Scientist: The target is part of a potato CC-NBS-LRR resistance protein. Its site is an exposed strand edge, with loops and a short helix alongside.

The target sequence: MPKLWYVEICDCPLLEALSDGIGNLVSLQQLRLQSCKKLEYLPSRDAIRRLTKLRNLEIEGCPKLEESCNNRSGPNSQWSNISHIPKVKVGGSIIQDLPVGPS

The starting minibinder, of 81 residues: MIKFIYKDSTTIVEIVYFDENGRLKVYIYDKNNPDAPPLSSVTFGFESLSDIKESLEEMKEVLKMMNAKGAYELIKRFFNQ

Here is the predicted structure of the unmutated complex.
Amino acid sequence: MPKLWYVEICDCPLLEALSDGIGNLVSLQQLRLQSCKKLEYLPSRDAIRRLTKLRNLEIEGCPKLEESCNNRSGPNSQWSNISHIPKVKVGGSIIQDLPVGPS
Amino acid sequence: MIKFIYKDSTTIVEIVYFDENGRLKVYIYDKNNPDAPPLSSVTFGFESLSDIKESLEEMKEVLKMMNAKGAYELIKRFFNQ
Repeated sequence: MPKLWYVEICDCPLLEALSDGIGNLVSLQQLRLQSCKKLEYLPSRDAIRRLTKLRNLEIEGCPKLEESCNNRSGPNSQWSNISHIPKVKVGGSIIQDLPVGPS
Repeated sequence: MIKFIYKDSTTIVEIVYFDENGRLKVYIYDKNNPDAPPLSSVTFGFESLSDIKESLEEMKEVLKMMNAKGAYELIKRFFNQ
């Protein structure tokens, strides 16, 4: 039974993209990306959507990724890849905070 | 708290597990500047120490994309008991 529920990646200056292999982290509930200055690309929409337990995504200090995730409709937008995640925080601002699961 | 340190030709890798919150932290330092802040780090969250062994392949995915396969080999060596 997979048990990894939290991942935080900090200060990876050469990391440009999150690989689709992250979709194998099926127990992941929270992902935090901090200060990854070259990080530009999220995993594919299909890979992210395999993370069915992912409830909280935080992106701070990642300027390229912040721009593409804050822009919900532009040509470089990656919002559709993460719009299903209940809580999304980008650049210090909570840009989505939906109720989590049925009560 | 459990701590391991490994050195290769260019880096120092520090791996620390914190029992109180189930966090495994990996810090990567420049060997030529070890007193500086880490070059990079990753934190993995588990409910207990025994859960690390069951999640080795998941951590491998993360460490591989960070070009930190050496750190994965250390985690595998020390926590696959």

Colleague: The binder pairs its fourth strand with that edge and lays its first helix over the neighbouring surface. All structures and outcomes here are computed, not measured.

Scientist: The first candidate makes two replacements in the binder, K25V and M65Q. K25, in the third strand, has no stable target contact, while M65, in the first helix, rests on target L18.

Colleague: Predicted affinity is lower, so the starting design remains the parent, our best so far. V25 stays clear of the target. Q65 touches target L18 and I22 and hydrogen-bonds to S19. A polar amide may suit this greasy patch poorly, though neither replacement is isolated.

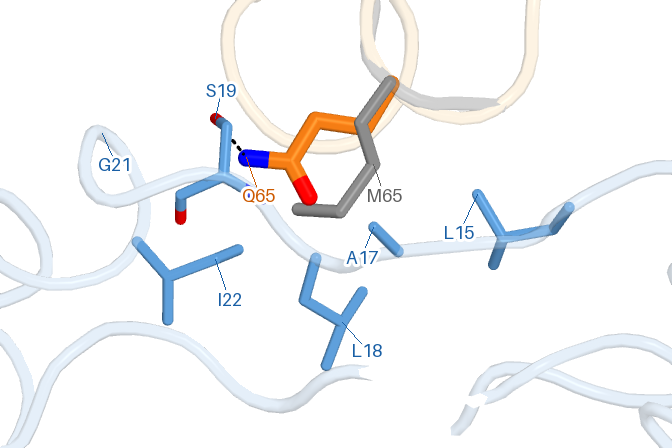
M65Q near target L18, S19 and I22, with the old side chain gray, the new one orange and target residues blue. The close-ups each come from a single predicted structure, whose polar contacts are dashed; the description keeps to bonds found in a majority of the models.

Scientist: What about F44Q? That fourth-strand ring lies against target L4 and V7.

Colleague: It is a much poorer predicted binder. Q44 keeps only L4, and the binder's helix loses contacts with target I9, G21 and L25. The ring probably supports hydrophobic packing across both strand and helix.

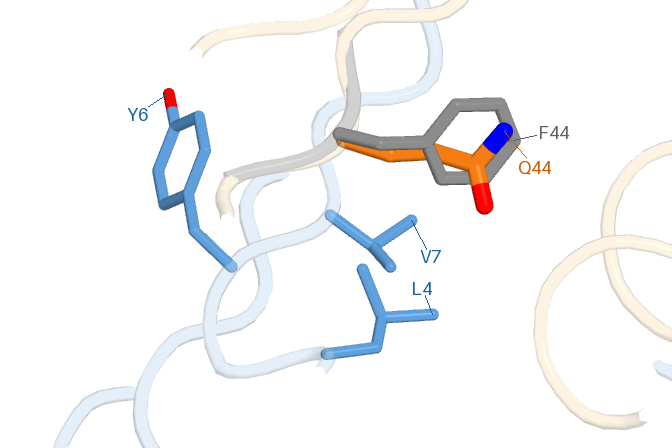
F44Q beside target L4, Y6 and V7.

Scientist: And R23N, where the third strand reaches target W5 and Y6?

Colleague: Predicted affinity hardly moves. N23 only grazes Y6, so the arginine's packing seems dispensable. The parent stays, as it does after any tie.

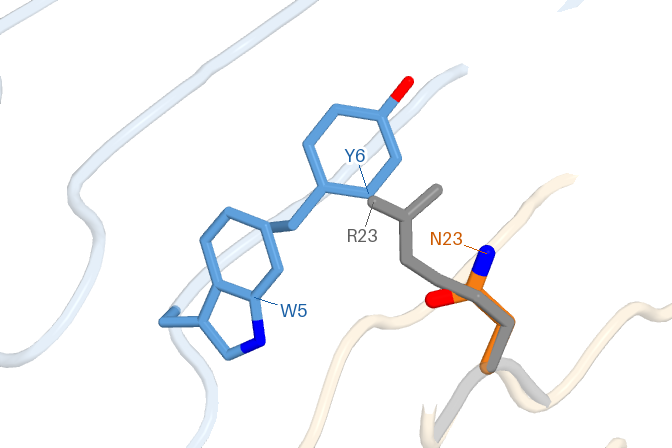
R23N beside target W5 and Y6.

Scientist: Next come S40N and F44L, both in the fourth strand. S40 touches target C12, and F44 covers L4 and V7.

Colleague: Predicted affinity is far lower. Both new residues keep those partners, but binder V62 shifts from target I9 to L25, and binder E61 loses L25. Leucine may fill the ring's space inadequately, although S40N could contribute.

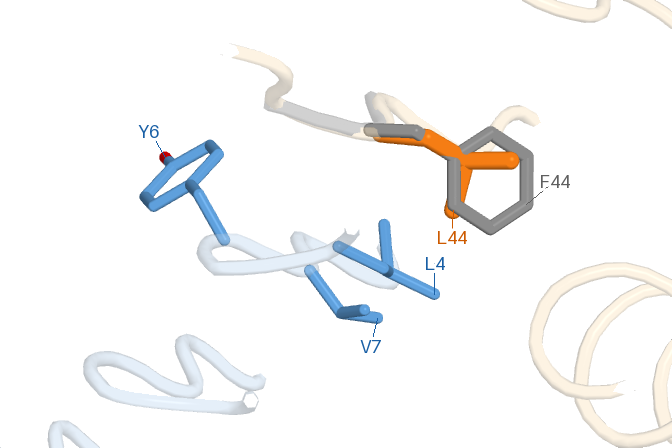
F44L beside target L4, Y6 and V7.

Scientist: K31R changes a binder loop residue with no lasting target contact. What happens?

Colleague: This candidate is a better predicted binder and becomes the parent. R31 has no lasting contact either, so the interface doesn't explain the gain.

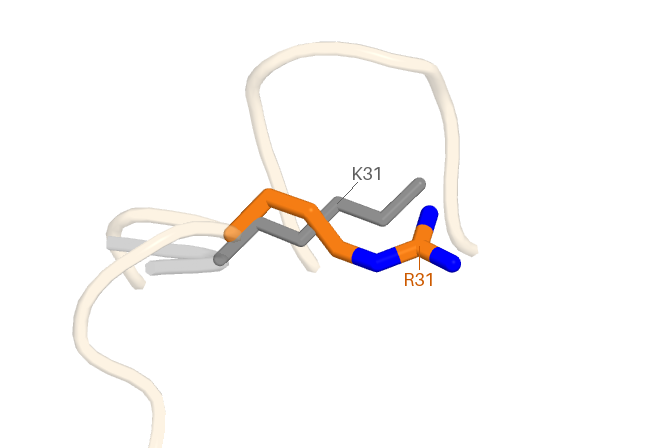
K31R, with no target residue close enough to draw.

Scientist: How about D51T with M65D? In this parent's helix, D51 touches target K3, and M65 meets L15, L18 and I22.

Colleague: Much lower predicted affinity follows. T51 only brushes K3, and D65 hydrogen-bonds to target S19 but gives up L15 and I22. A short, charged side chain on hydrophobic surface is a plausible cost, but either replacement may matter.

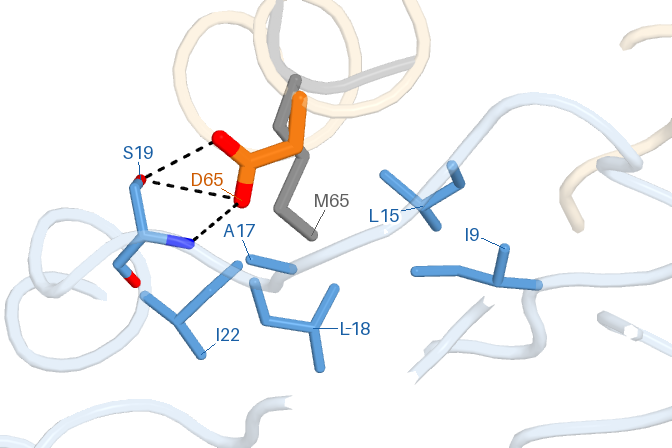
M65D among target L15, L18, S19 and I22.

Scientist: And E47N, at a binder loop position that skims target W5?

Colleague: Predicted affinity is about the same. N47 skims W5 too, suggesting that the charge does little here.

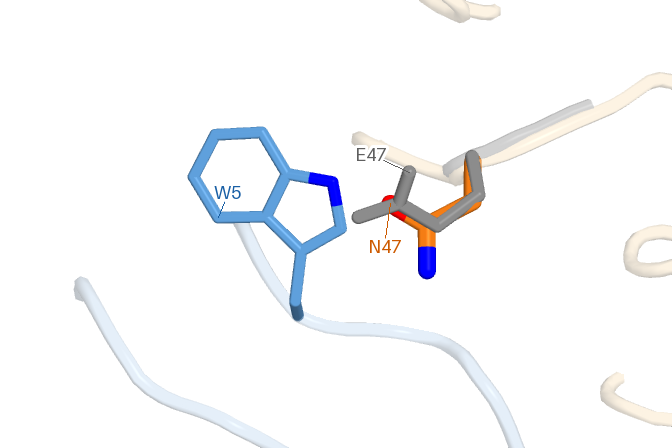
E47N near target W5.

Scientist: What does E58S do? This helix glutamate lies against target P2, L4 and L25.

Colleague: It gives a poorer predicted binder. Serine retains only L25, and the loss of reach or of charge may be responsible.

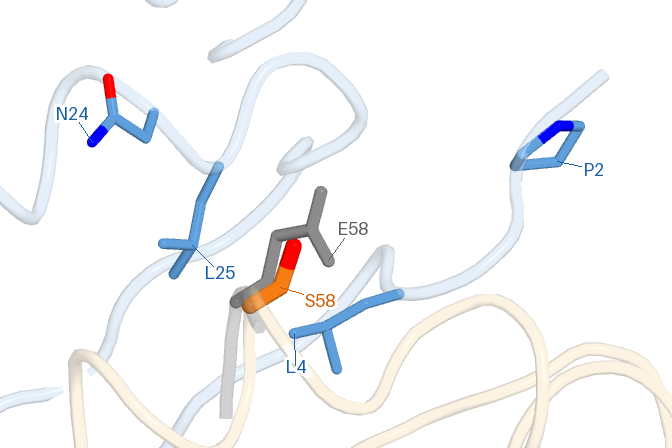
E58S near target P2, L4 and L25.

Scientist: Now take S40M with E61I. S40 touches target C12, and E61, on the helix, touches G21 and L25.

Colleague: Predicted affinity is higher, and both join K31R in the parent. M40 still meets C12, while I61 adds target N24 to its partners. Binder E54 gains a salt bridge to target K3, though binder S55 loses its hydrogen bond there. Nonpolar side chains probably suit these surfaces, but the credit can't be divided.

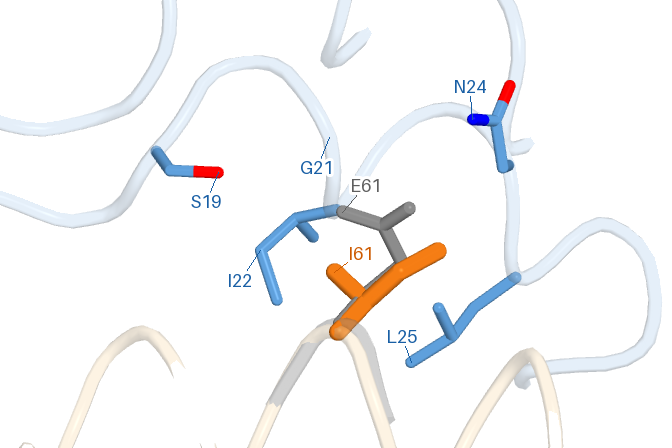
E61I beside target G21, N24 and L25.

Scientist: What of S41H with M65E? Binder S41 pairs its backbone with target C10, and M65 now rests on L18, S19 and I22.

Colleague: That candidate is a poorer predicted binder. H41 keeps the pairing and hydrogen-bonds to target D11. E65 bonds to S19 but loses L18, and the salt bridge to target K3 disappears. Again, polar bonds at 65 seem a weak substitute for methionine's packing.

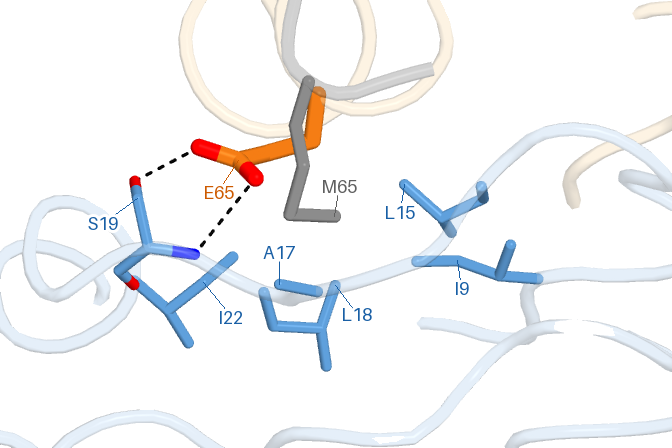
M65E among target L18, S19 and I22.

Scientist: Suppose two binder glutamates shorten, E47D and E58D. E47 lightly brushes target P2, K3 and W5, while E58 contacts L4 and L25.

Colleague: Predicted affinity holds level. Both aspartates preserve the charge and the contacts, which may be why.

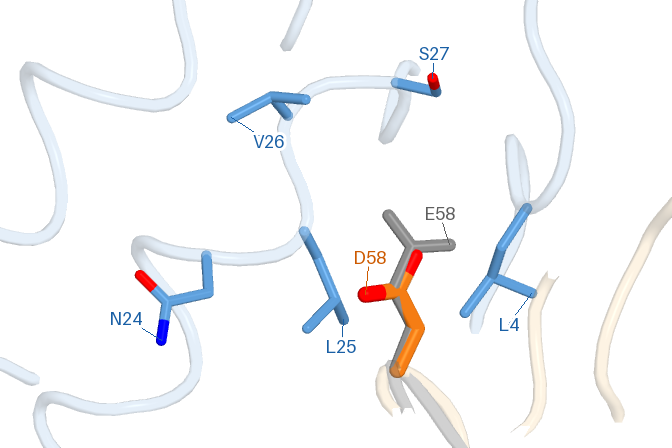
E58D near target L4 and L25.

Scientist: And E58D alone, starting from those same L4 and L25 contacts?

Colleague: It is a comparable predicted binder. D58 keeps only L25, as serine did, so losing L4 is unlikely to explain serine's result by itself. The acidic group may matter, though the parents differ.

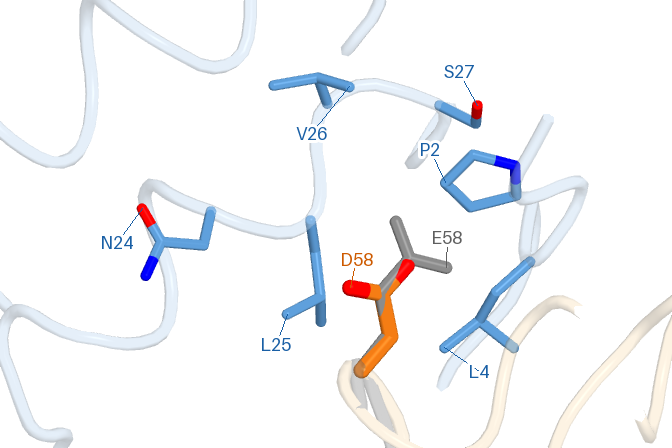
E58D with target P2, L4 and L25.

Scientist: Next is S41H with A68I. S41 has its backbone bond to target C10, and A68, in a binder loop, has no regular target partner.

Colleague: There is no real change in predicted affinity. H41 adds packing against C10, apparently to little effect, and I68 finds no partner.

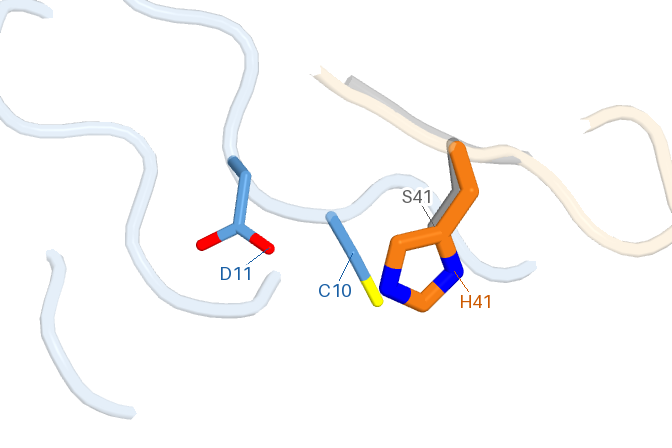
S41H beside target C10 and D11.

Scientist: What if S41H comes by itself, at that pairing with C10?

Colleague: Predicted affinity again matches the parent's, despite packing against C10 and a hydrogen bond to target D11. The backbone seems to be what counts. This also points to M65E as the harmful half of the earlier pair.

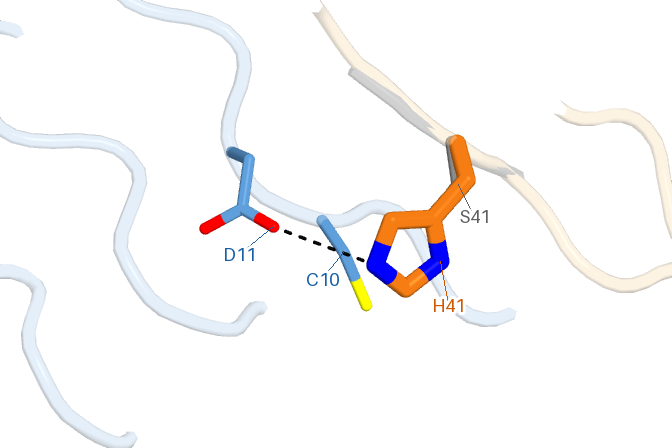
S41H with target C10 and D11.

Scientist: Consider E54K with R77K. Binder E54 forms the salt bridge to target K3, and R77, in the second helix, makes no sustained contact.

Colleague: The candidate is an equivalent predicted binder. K54 merely grazes target M1 and P2, and K77 stays unengaged. Binder S55 gains hydrogen bonds to the backbone of target K3 and L4, perhaps offsetting the lost bridge.

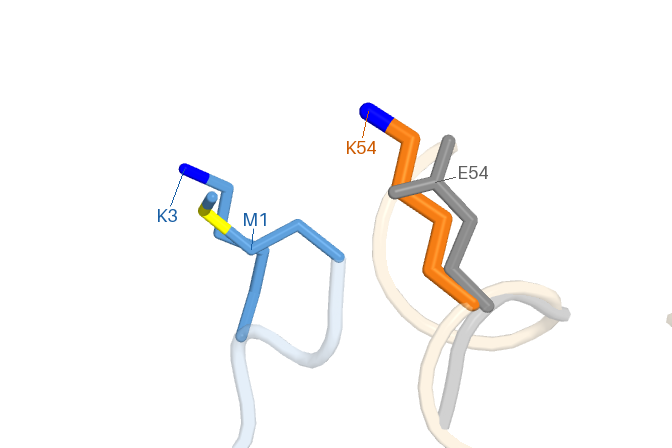
E54K near target M1 and K3.

Scientist: And G45M? This fourth-strand glycine bonds backbone to backbone with target W5 and Y6.

Colleague: Predicted affinity is lower. M45 keeps those bonds and lies against both residues, but binder R23 loses them, and binder F46 loses target K3. Since R23N was tolerated, displacing the arginine seems an incomplete explanation. The added bulk may crowd the strand's end.

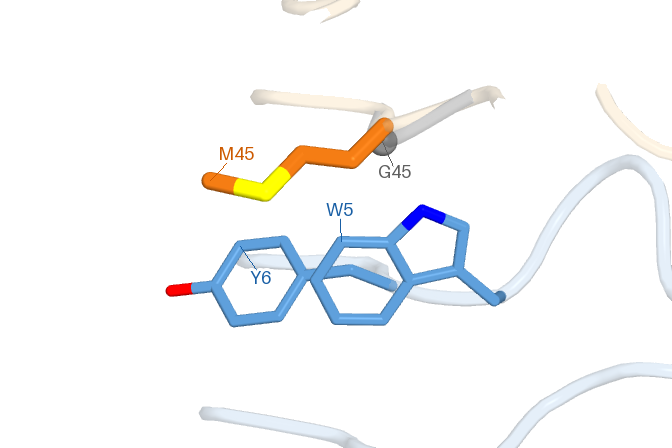
G45M beside target W5 and Y6.

Scientist: How does E47N fare in this parent, where E47 skims target P2, K3 and W5?

Colleague: Predicted affinity is essentially unchanged. N47 brushes only W5. The salt bridge to K3 goes while binder G45 and S55 gain hydrogen bonds, possibly an even trade.

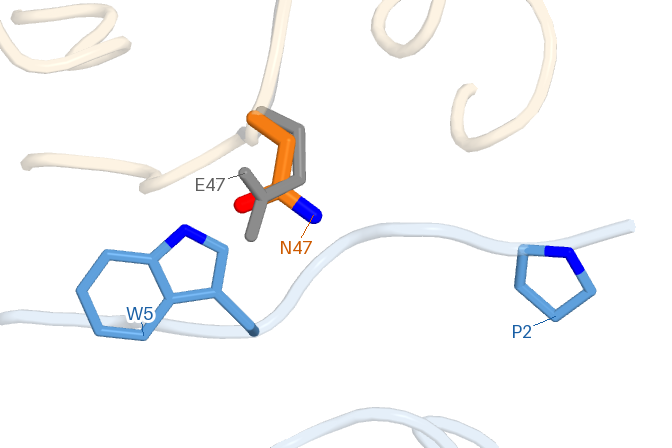
E47N near target P2 and W5.

Scientist: What about K53G, at a first-helix position without a persistent target contact?

Colleague: It is neither a better nor a poorer predicted binder. G53 is also out of contact, and neighbouring E54 loses its salt bridge. Glycine tends to destabilize helices, but no clear cost appears here.

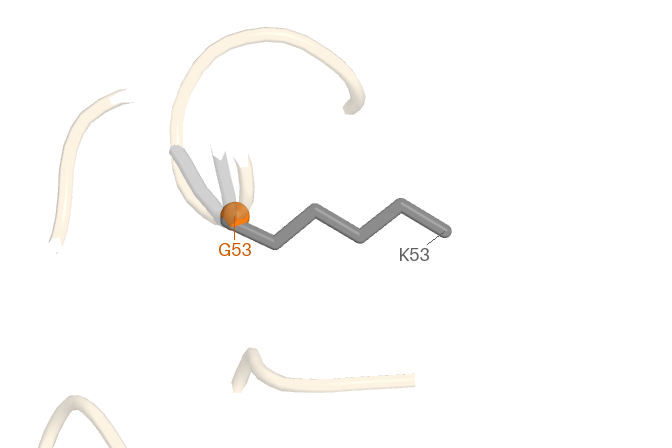
K53G, with no target residue near enough to show.

Scientist: And E47I, replacing that loop glutamate on the fringe of target P2, K3 and W5?

Colleague: Predicted affinity stays much as it was. I47 scarcely reaches K3 and W5, so the position is probably too peripheral to reward a hydrophobic side chain.

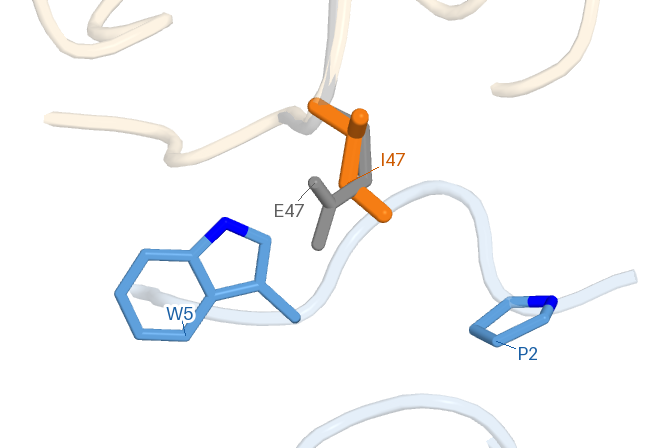
E47I near target P2 and W5.

Scientist: Which design comes out best overall?

Colleague: The parent carrying K31R, S40M and E61I. It is a better predicted binder than the start, and its interface is modelled with confidence.

Its sequence: MIKFIYKDSTTIVEIVYFDENGRLKVYIYDRNNPDAPPLMSVTFGFESLSDIKESLEEMKIVLKMMNAKGAYELIKRFFNQ

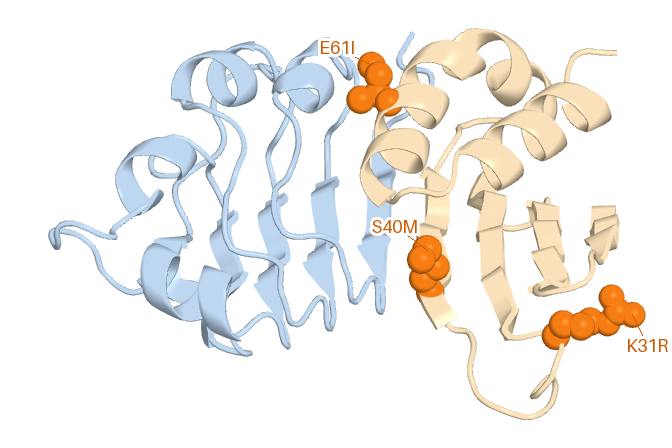
The final complex, with the target pale blue, the binder pale orange and side chains that differ from the start as orange spheres.

Scientist: So what does this target want from a binder?

Colleague: The predictions favor a strand whose backbone, at binder S41, T43 and G45, pairs with target C10, E8, Y6 and W5. Beside it they favor a hydrophobic face: aromatic F44 on target L4 and V7, V62 and M66 on target I9, and M65 on target L18 and I22. Nonpolar M40 and I61 are favored as a pair, either acid serves at 58, and R31 helps for no visible reason.

They disfavor giving up the ring at 44, methionine in place of glycine at 45, and serine at 58. Polar residues at 65 also look unfavorable, though each comes with a second replacement. Binder positions 23, 41, 47 and 54 tolerate the replacements tried. Overall, predicted affinity seems to depend more on preserving hydrophobic packing beside the paired strand than on adding side-chain hydrogen bonds.